# Minibinder design against the aspartate carbamoyltransferase regulatory chain

The target is the aspartate carbamoyltransferase regulatory chain from Bacteroidota.

Target sequence: MEERHLIVTAIKNGTVLDHIPADQIYRVMDILGLRGAPNQITVGINLDSKTLGKKGIIKIADRWLEDSEVNRLALVAPNATINIIKDFQVTEKKVIRTPKEIVGIARCNNPKCITNHEPIKTRFTTIEKNGEISLLCHYCEKITPAQKIKIISGDDE

Starting binder sequence: ELDFLEKFEKMREASARFTEKNGIEGVRFFLVVDGNNPRVEIPIDEDDPEYDLAEELLKLLREILQ

This is the structural model for those sequences.
């Protein structure tokens, strides 16, 4: 088996996220708090996916995602696959389940919402219809599609 | 200094223009961030008819990464 053109190193321990829409990679990094993380991060993309759209992969060394973290990805990459790697082996495949509520990770898009004017933790109820996820704000009751919701970044000051 | 995500986005844009201009398909690239030593990789077989174009793309992406 010839391996001189194999470039992405297998990880010994960590998490592999596959089937991420390429245009959502930035939001996935924010949701998981990976900007500025000390972990080795590998981000790949397939430029030739005409029928499947552009898809990406994220490999995170030395971090195993918990269910609560995985489920937040429902907002941006509901069809992603999540593999937990220990000692070079897939030990668990996690399934993204849409959480009933989203707390503290999304900002309400309504500029009149009290959560944009007071230090109030945001809270949304998820609404799933026809495979699409929308967020009902607990404070202003506005409904926002998940693909349009703003993710709170660790760089926000 | 520059966030690797910003470099990754520039590399996506440049590779899209390159692949459209040259009509190549089936090319993938990876940005590997390992501390302060990021690198770009393109897995392609030396026997692939698009190998020479993939090497050109790799050089372009490495310039963006620097």
């Amino acid at each position: 088996m010839e391996e001189r053109h194999l470039i992405v190193t297998a990880i010994k321990n960590g998490t592999v996220l596959d089937h991420i829409p390429a245009d959502q990679i930035y939001r996935v990094m924010d949701i998981l708090g990976l900007r500025g993380a000390p972990n080795q991060i590998t981000v790949g993309i397939n430029l030739d996916s005409k029928t499947l759209g552009k898809k990406g992969i994220i490999k995170i060394a030395d971090r195993w995602l918990e269910d609560s973290e995985v489920n937040r990805l429902a907002l941006v990459a509901p069809n992603a696959t999540i593999n937990i790697i220990k000692d070079f082996q897939v030990t668990e495949k996690k399934v993204i389940r849409t959480p009933k509520e989203i707390v503290g990770i999304a900002r309400c898009n309504n500029p009149k919402c009290i959560t944009n004017h007071e230090p109030i933790k945001t809270r949304f109820t998820t609404i799933e219809k026809n495979g699409e996820i929308s967020l009902l704000c607990h404070y202003c009751e506005k409904i926002t599609p998940a693909q349009k919701i703003k993710i709170i970044s660790g760089d926000d000051e | 200094e520059l966030d690797f995500l910003e470099k990754f986005e520039k590399m996506r844009e440049a590779s899209a223009r390159f692949t459209e201009k040259n009509g190549i398909e089936g090319v993938r690239f990876f940005l590997v961030v390992d501390g302060n030593n990021p690198r770009v990789e393109i897995p392609i077989d030396e026997d692939d008819p698009e190998y020479d174009l993939a090497e050109e793309l790799l050089k372009l992406l490495r310039e963006i990464l620097q």

All structures here are predicted, and every binding outcome is inferred from them, not measured.

## Round 1: E46P

The E46P variant is predicted to bind about as well as the starting design, which is retained. Binder position 46 lies in a loop, where neither glutamate nor proline makes steady contact with the target. A hydrogen bond from the backbone of binder Gly26 to target Asp48 disappears at no evident cost.

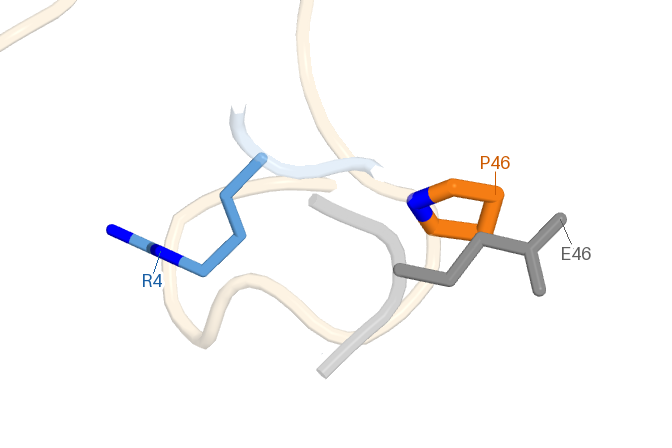
E46P near target Arg4, with the old side chain in gray, the new one in orange and the target in blue. The close-ups each come from a single predicted structure, whose polar contacts are dashed; the text counts only contacts that most of the models share.

## Round 2: L5I+R28A+L61F

The binder receives L5I+R28A+L61F, and predicted binding improves, making this the best design so far. In the binder's first helix, Ile5 keeps leucine's contacts with target Met29 and Arg35 but leaves Tyr26. The shortened loop residue 28 touches target Asn46 and Leu47 instead of Ile45 and Asn46, while position 61 in the second helix stays off the interface. The binder also shifts on the target, and no one substitution can be credited.

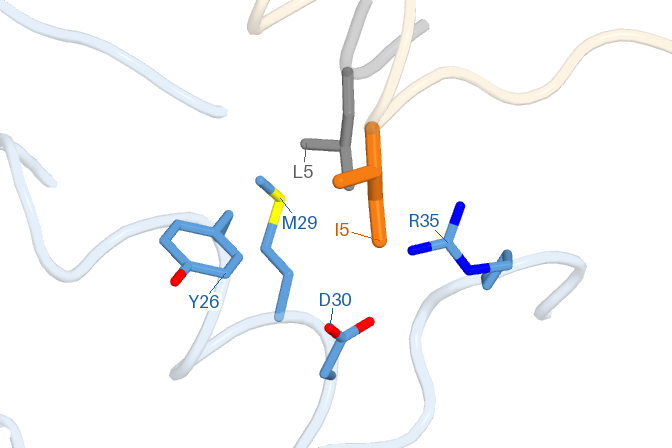
L5I beside target Tyr26, Met29, Asp30 and Arg35.

## Round 3: E9M

Computed against the best design so far, E9M is positive for binding and is carried forward. Position 9 in the binder's first helix rests against target Tyr26 before and after. Methionine's flexible, nonpolar side chain probably suits the aromatic ring better than a carboxylate does. Binder Arg12 also gains a hydrogen bond to the backbone of target Ala22.

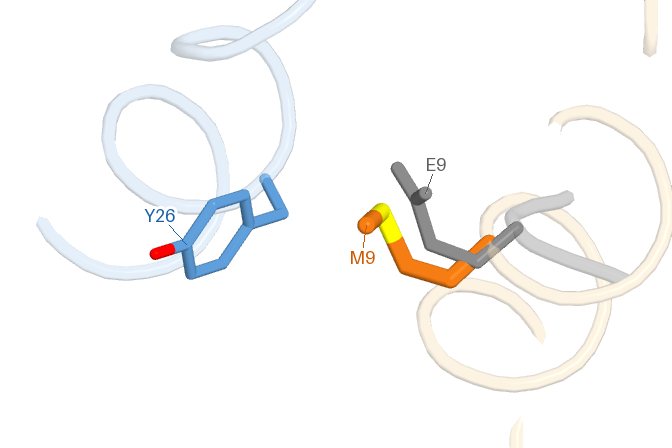
E9M beside target Tyr26.

## Round 4: F8L+L31E+D34L

The predicted outlook for F8L+L31E+D34L is strongly negative, and the set is dropped. Beforehand, binder Phe8 reaches from the first helix to target Ile25, Met29, Val43 and Ile45. In the binder's first strand, Leu31 pairs with the backbone of target Val43, and Asp34 touches target Gln40. The variant cannot be placed reliably on the target. A smaller residue at 8 or a charge in the pairing strand could be responsible.

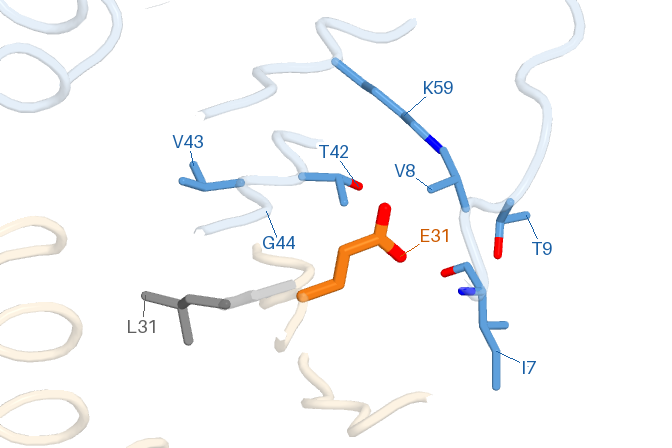
L31E with nearby target residues, including Thr42, Val43 and Gly44.

## Round 5: F4W

The F4W variant is predicted to be a better binder than the best design so far and replaces it. In the binder's first helix, Phe4 sits against target Met29, Leu34 and Ile41. Tryptophan keeps these partners and also reaches Val43, suggesting that its larger ring fills this hydrophobic patch more completely. The gain comes even though binder Phe8 loses touch with target Ile25.

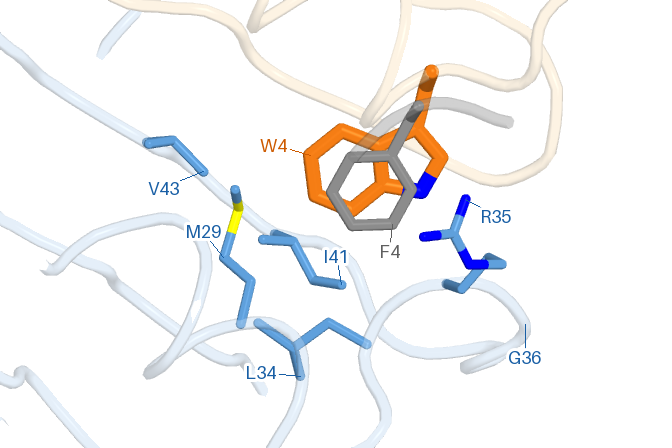
F4W among target Met29, Leu34, Ile41 and Val43.

## Round 6: W4Y+F8L+S15L

With W4Y+F8L+S15L, predicted binding declines sharply, so none of these first-helix substitutions is kept. Binder Tyr4 retains target Met29 and hydrogen-bonds to the Leu34 backbone, but no longer reaches Ile41 or Val43. Binder Leu8 trades target Met29 for Tyr26, and binder Leu15 settles against target Asn46. Shrinking both aromatic residues plausibly costs more hydrophobic packing than the new contacts repay.

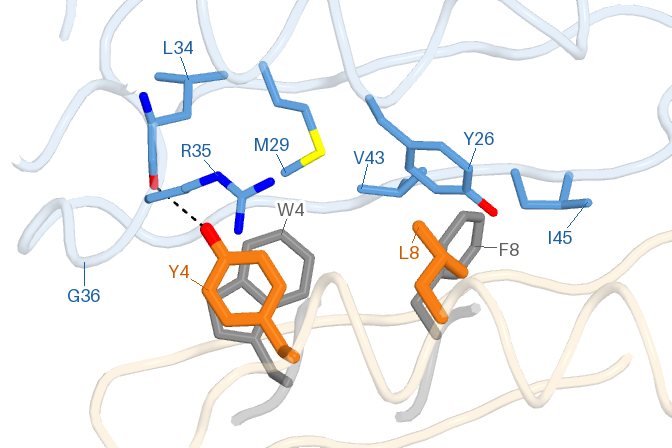
W4Y+F8L with target Tyr26, Met29, Leu34, Val43 and Ile45.

## Round 7: F29M+I42V+I44M

The computed effect of F29M+I42V+I44M is flat, and the best design so far stands. In the binder's first strand, Met29 preserves the backbone pairing with target Ile45 but loses phenylalanine's packing against it. Binder loop residues Val42 and Met44 only graze target Ile7, with Met44 also brushing target Arg4. Binder Met11 takes over from Arg12 against target Ile45, which may offer some compensation.

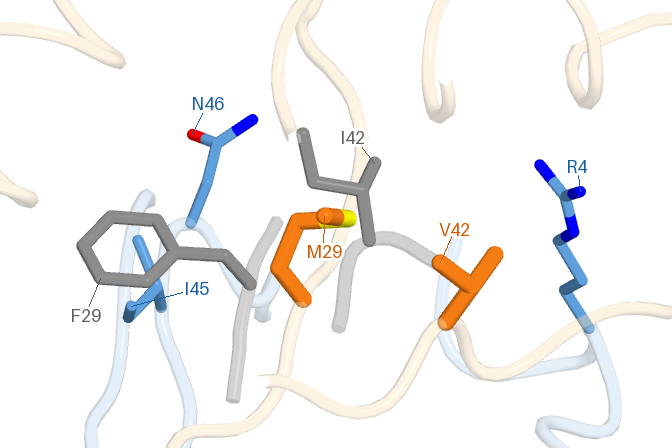
F29M+I42V with target Arg4, Ile45 and Asn46.

## Round 8: F29W+E55R+L58I

For F29W+E55R+L58I, the predicted outlook is negative, and the set is discarded. Binder Trp29 keeps both the backbone bond and the packing with target Ile45, while positions 55 and 58 in the second helix have no steady target partner. Binder Arg12 loses target Ile45, and binder Val32 loses target Thr42. The bulkier ring may disturb its surroundings, but its effect is not isolated.

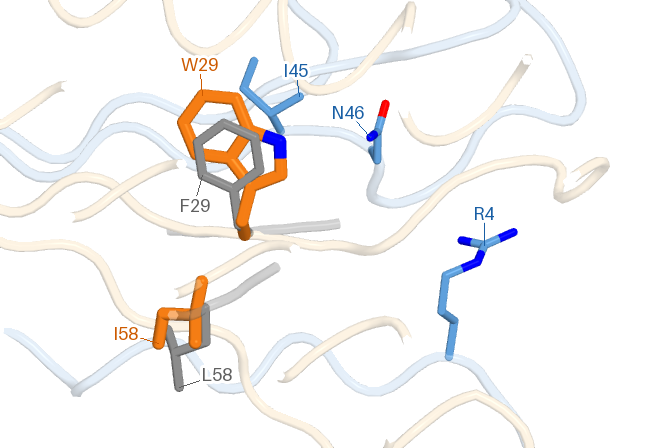
F29W+L58I with target Arg4, Ile45 and Asn46.

## Round 9: V27F

The V27F variant is expected to bind about as well as the best design so far and is not adopted. This binder loop residue hydrogen-bonds to target Asn46 through its backbone, which either amino acid can do. A new salt bridge between binder Glu25 and target Lys54 brings no clear benefit.

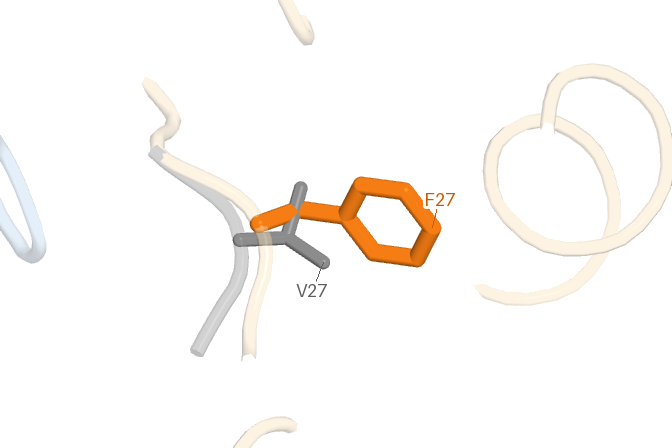
V27F, with no target residue close enough to be drawn.

## Round 10: R12L+V27L+V33I

The binder receives R12L+V27L+V33I, and predicted binding falls steeply, so the set is dropped. In the binder's first helix, Leu12 still touches target Ile45 but cannot make arginine's hydrogen bond to Ala22. Binder Leu27 and Ile33 keep their backbone bonds to target Asn46 and Ile41, respectively. The cost may lie elsewhere, since binder Asp3, Trp4 and Phe8 lose their respective packing against target Arg35, Leu34 and Met29.

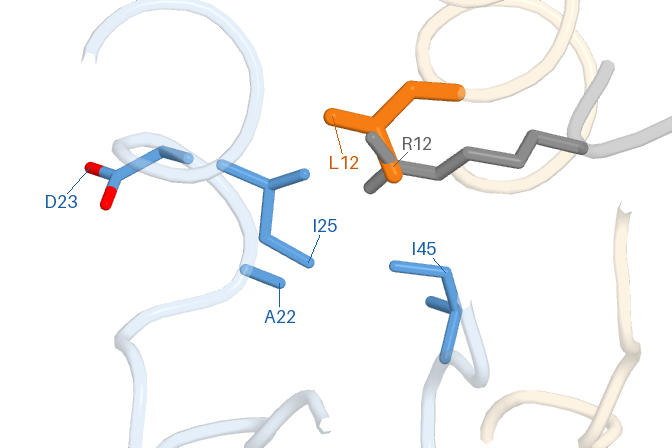
R12L with target Ala22, Asp23, Ile25 and Ile45.

## Round 11: E1G

Computed against the best design so far, E1G is flat for binding and is not kept. The binder's first residue has no lasting contact with the target as either glutamate or glycine, which probably explains the tolerance.

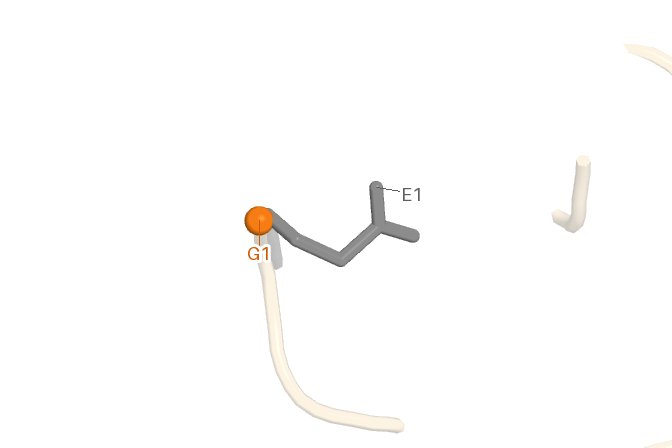
E1G, with no target residue near enough to show.

## Round 12: F30L+V33M+V40F

The modelled outlook for F30L+V33M+V40F is strongly negative, and the variant is set aside. In the binder's first strand, Phe30 spans target Val8, Thr42, Gly44 and Leu47, whereas leucine reaches only Thr42. Binder Met33 adds packing against target Met29 and Ile41, and Phe40 in the binder's second strand makes no steady contact. The binder shifts and gains backbone bonds to target Ile7 and Leu47, but its Asp3 loses the salt bridge to target Arg35 and its Trp4 leaves target Met29. These losses appear to outweigh the gains.

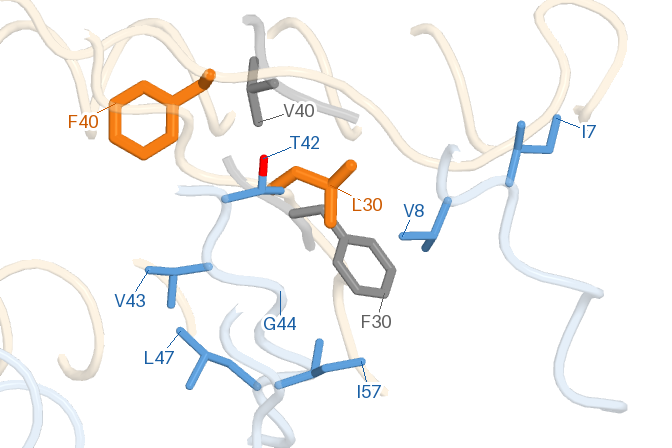
F30L+V40F with target Ile7, Val8, Thr42, Gly44 and Leu47.

## Round 13: F29L

The F29L variant is predicted to bind far worse than the best design so far, so phenylalanine stays. Binder Leu29 retains both the backbone bond and the packing with target Ile45. Elsewhere, binder Val32 loses target Thr42 and binder Phe8 regains target Ile25. These small changes do not explain so large a decline.

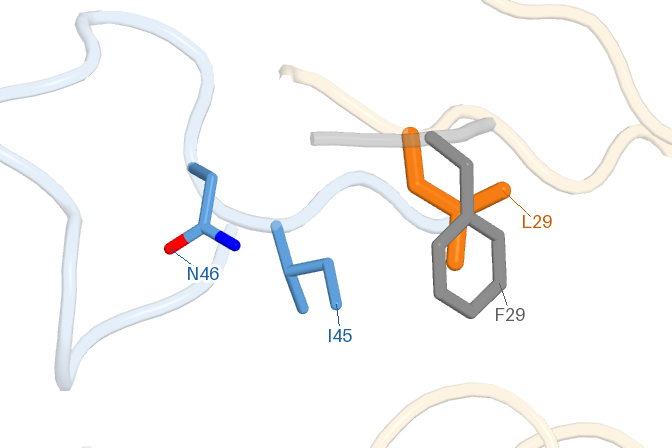
F29L beside target Ile45 and Asn46.

## Round 14: I5A+E6K+A28K

With I5A+E6K+A28K, the predicted outcome is a large decline, and none is carried forward. Binder Ile5 lies against target Tyr26, Met29 and Arg35, which alanine only skims. Binder position 6 remains marginal to the interface, and binder Lys28 touches target Asn46 instead of Leu47. Binder Asp3, Trp4 and Phe8 lose the same packing as in round 10, suggesting a less well seated first helix.

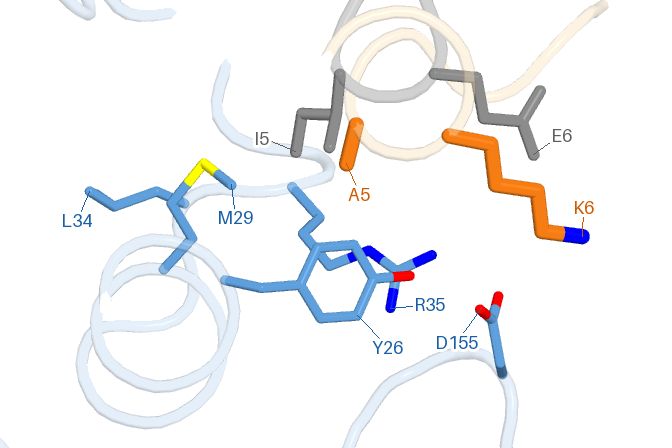
I5A+E6K with target Tyr26, Met29, Leu34, Arg35 and Asp155.

## Round 15: F30G

Computed against the best design so far, F30G is negative for binding and is dropped. The binder ring that covers target Val8, Thr42, Gly44 and Leu47 is gone, leaving only glancing contact with Leu6, Val43 and Gly44. Lost packing is the likely cause, and glycine's flexibility may also loosen the strand.

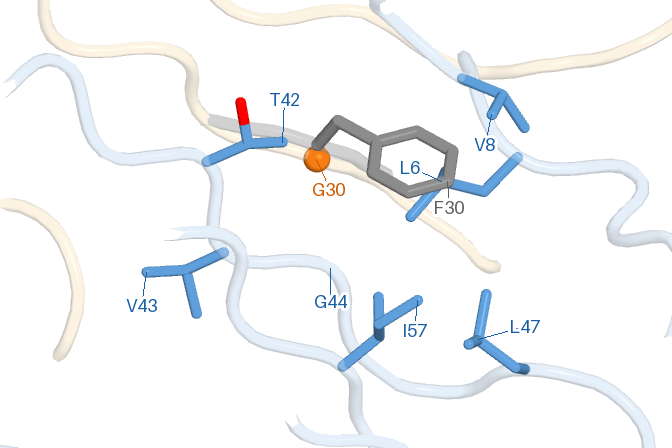
F30G with target Leu6, Val8, Thr42, Gly44 and Leu47.

## Round 16: D3Y

The predicted outlook for D3Y is strongly negative, so aspartate stays. Binder Asp3, just ahead of the first helix, forms a salt bridge with target Arg35. Uncharged tyrosine cannot replace it and finds no steady partner. Binder Trp4 also loses target Leu34, and binder Phe8 loses target Met29, so the charge pair may help position the helix.

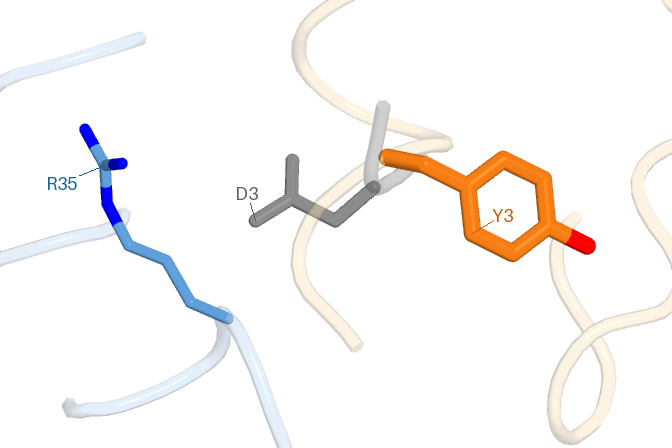
D3Y beside target Arg35.

## Round 17: W4E

The W4E variant is predicted to be a far worse binder than the best design so far and is discarded. Binder Trp4 nestles among target Met29, Leu34, Ile41 and Val43, but with glutamate no reliable bound arrangement emerges. A small, charged side chain probably both underfills this nonpolar patch and is costly to bury there.

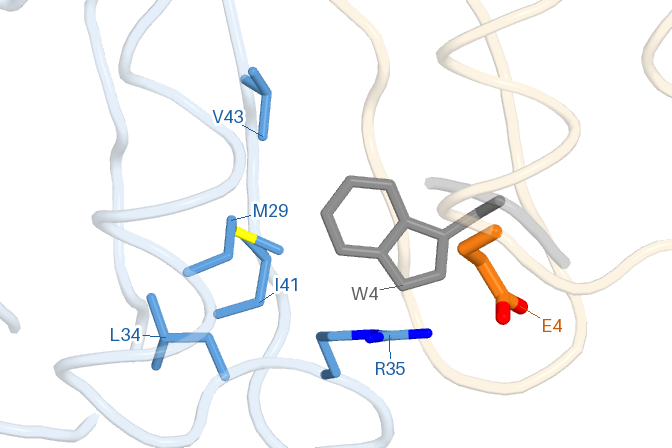
W4E among target Met29, Leu34, Ile41 and Val43.

## Round 18: R12D

The binder receives R12D, and predicted binding is essentially unchanged, so arginine is retained. Binder Asp12 gives up the hydrogen bond to target Ala22 and the packing against Ile45, and instead hydrogen-bonds to target Tyr26. Either the new bond compensates or arginine's contacts contribute little.

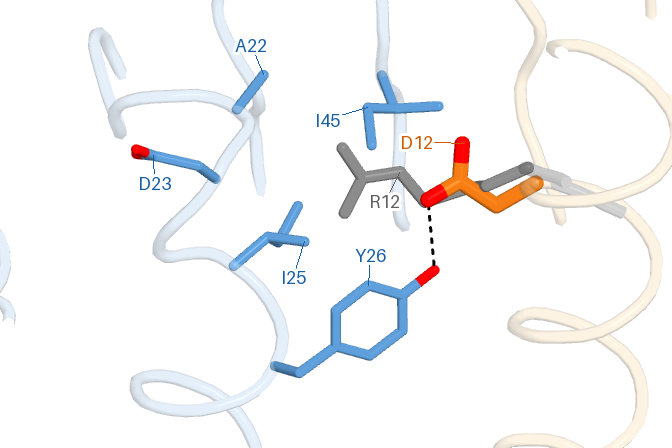
R12D with target Ala22, Tyr26 and Ile45.

## Final design: F4W+L5I+E9M+R28A+L61F

The best design overall comes from round 5 and includes the substitutions from rounds 2 and 3. It is predicted to bind far better than the starting design, with a confidently modelled interface.

Final binder sequence: ELDWIEKFMKMREASARFTEKNGIEGVAFFLVVDGNNPRVEIPIDEDDPEYDLAEELLKLFREILQ

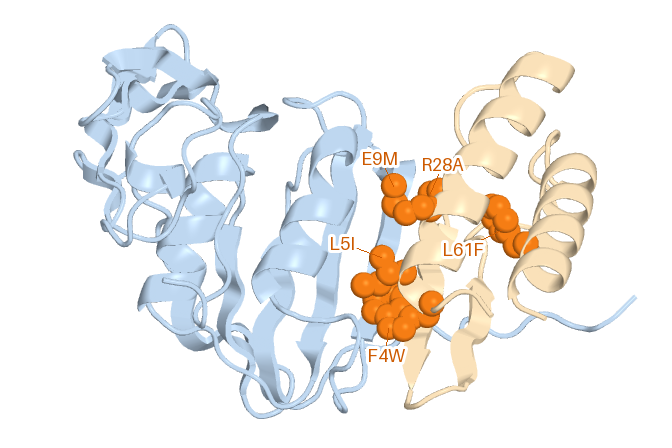
The final complex, with the target in pale blue, the binder in pale orange and the side chains that differ from the start as orange spheres.

## What this target wants from a binder

The predictions favor a helix that presents large nonpolar side chains to target Tyr26, Met29, Leu34, Ile41, Val43 and Ile45. Single substitutions support tryptophan at binder position 4, methionine at 9 and, just before the helix, aspartate at 3 to pair with target Arg35. Binder Ile5 and Phe8 also seem worth keeping, although they are only tested in combinations.

They also favor a strand whose backbone at binder positions 29, 31 and 33 pairs with target Ile45, Val43 and Ile41. Phenylalanine suits binder positions 29 and 30. At 29, hydrophobicity alone is not enough: methionine is tolerated in one combination, yet leucine fares badly. Binder positions 1, 12, 27 and 46 each accept a very different side chain with little predicted effect.

The predictions argue against placing a negative charge at binder position 4, losing the salt bridge at 3 or removing the ring at 30. Less directly, they disfavor smaller side chains at 5 and 8 and a charge at 31. New hydrogen bonds do not appear to make up for lost packing at the start of the first helix.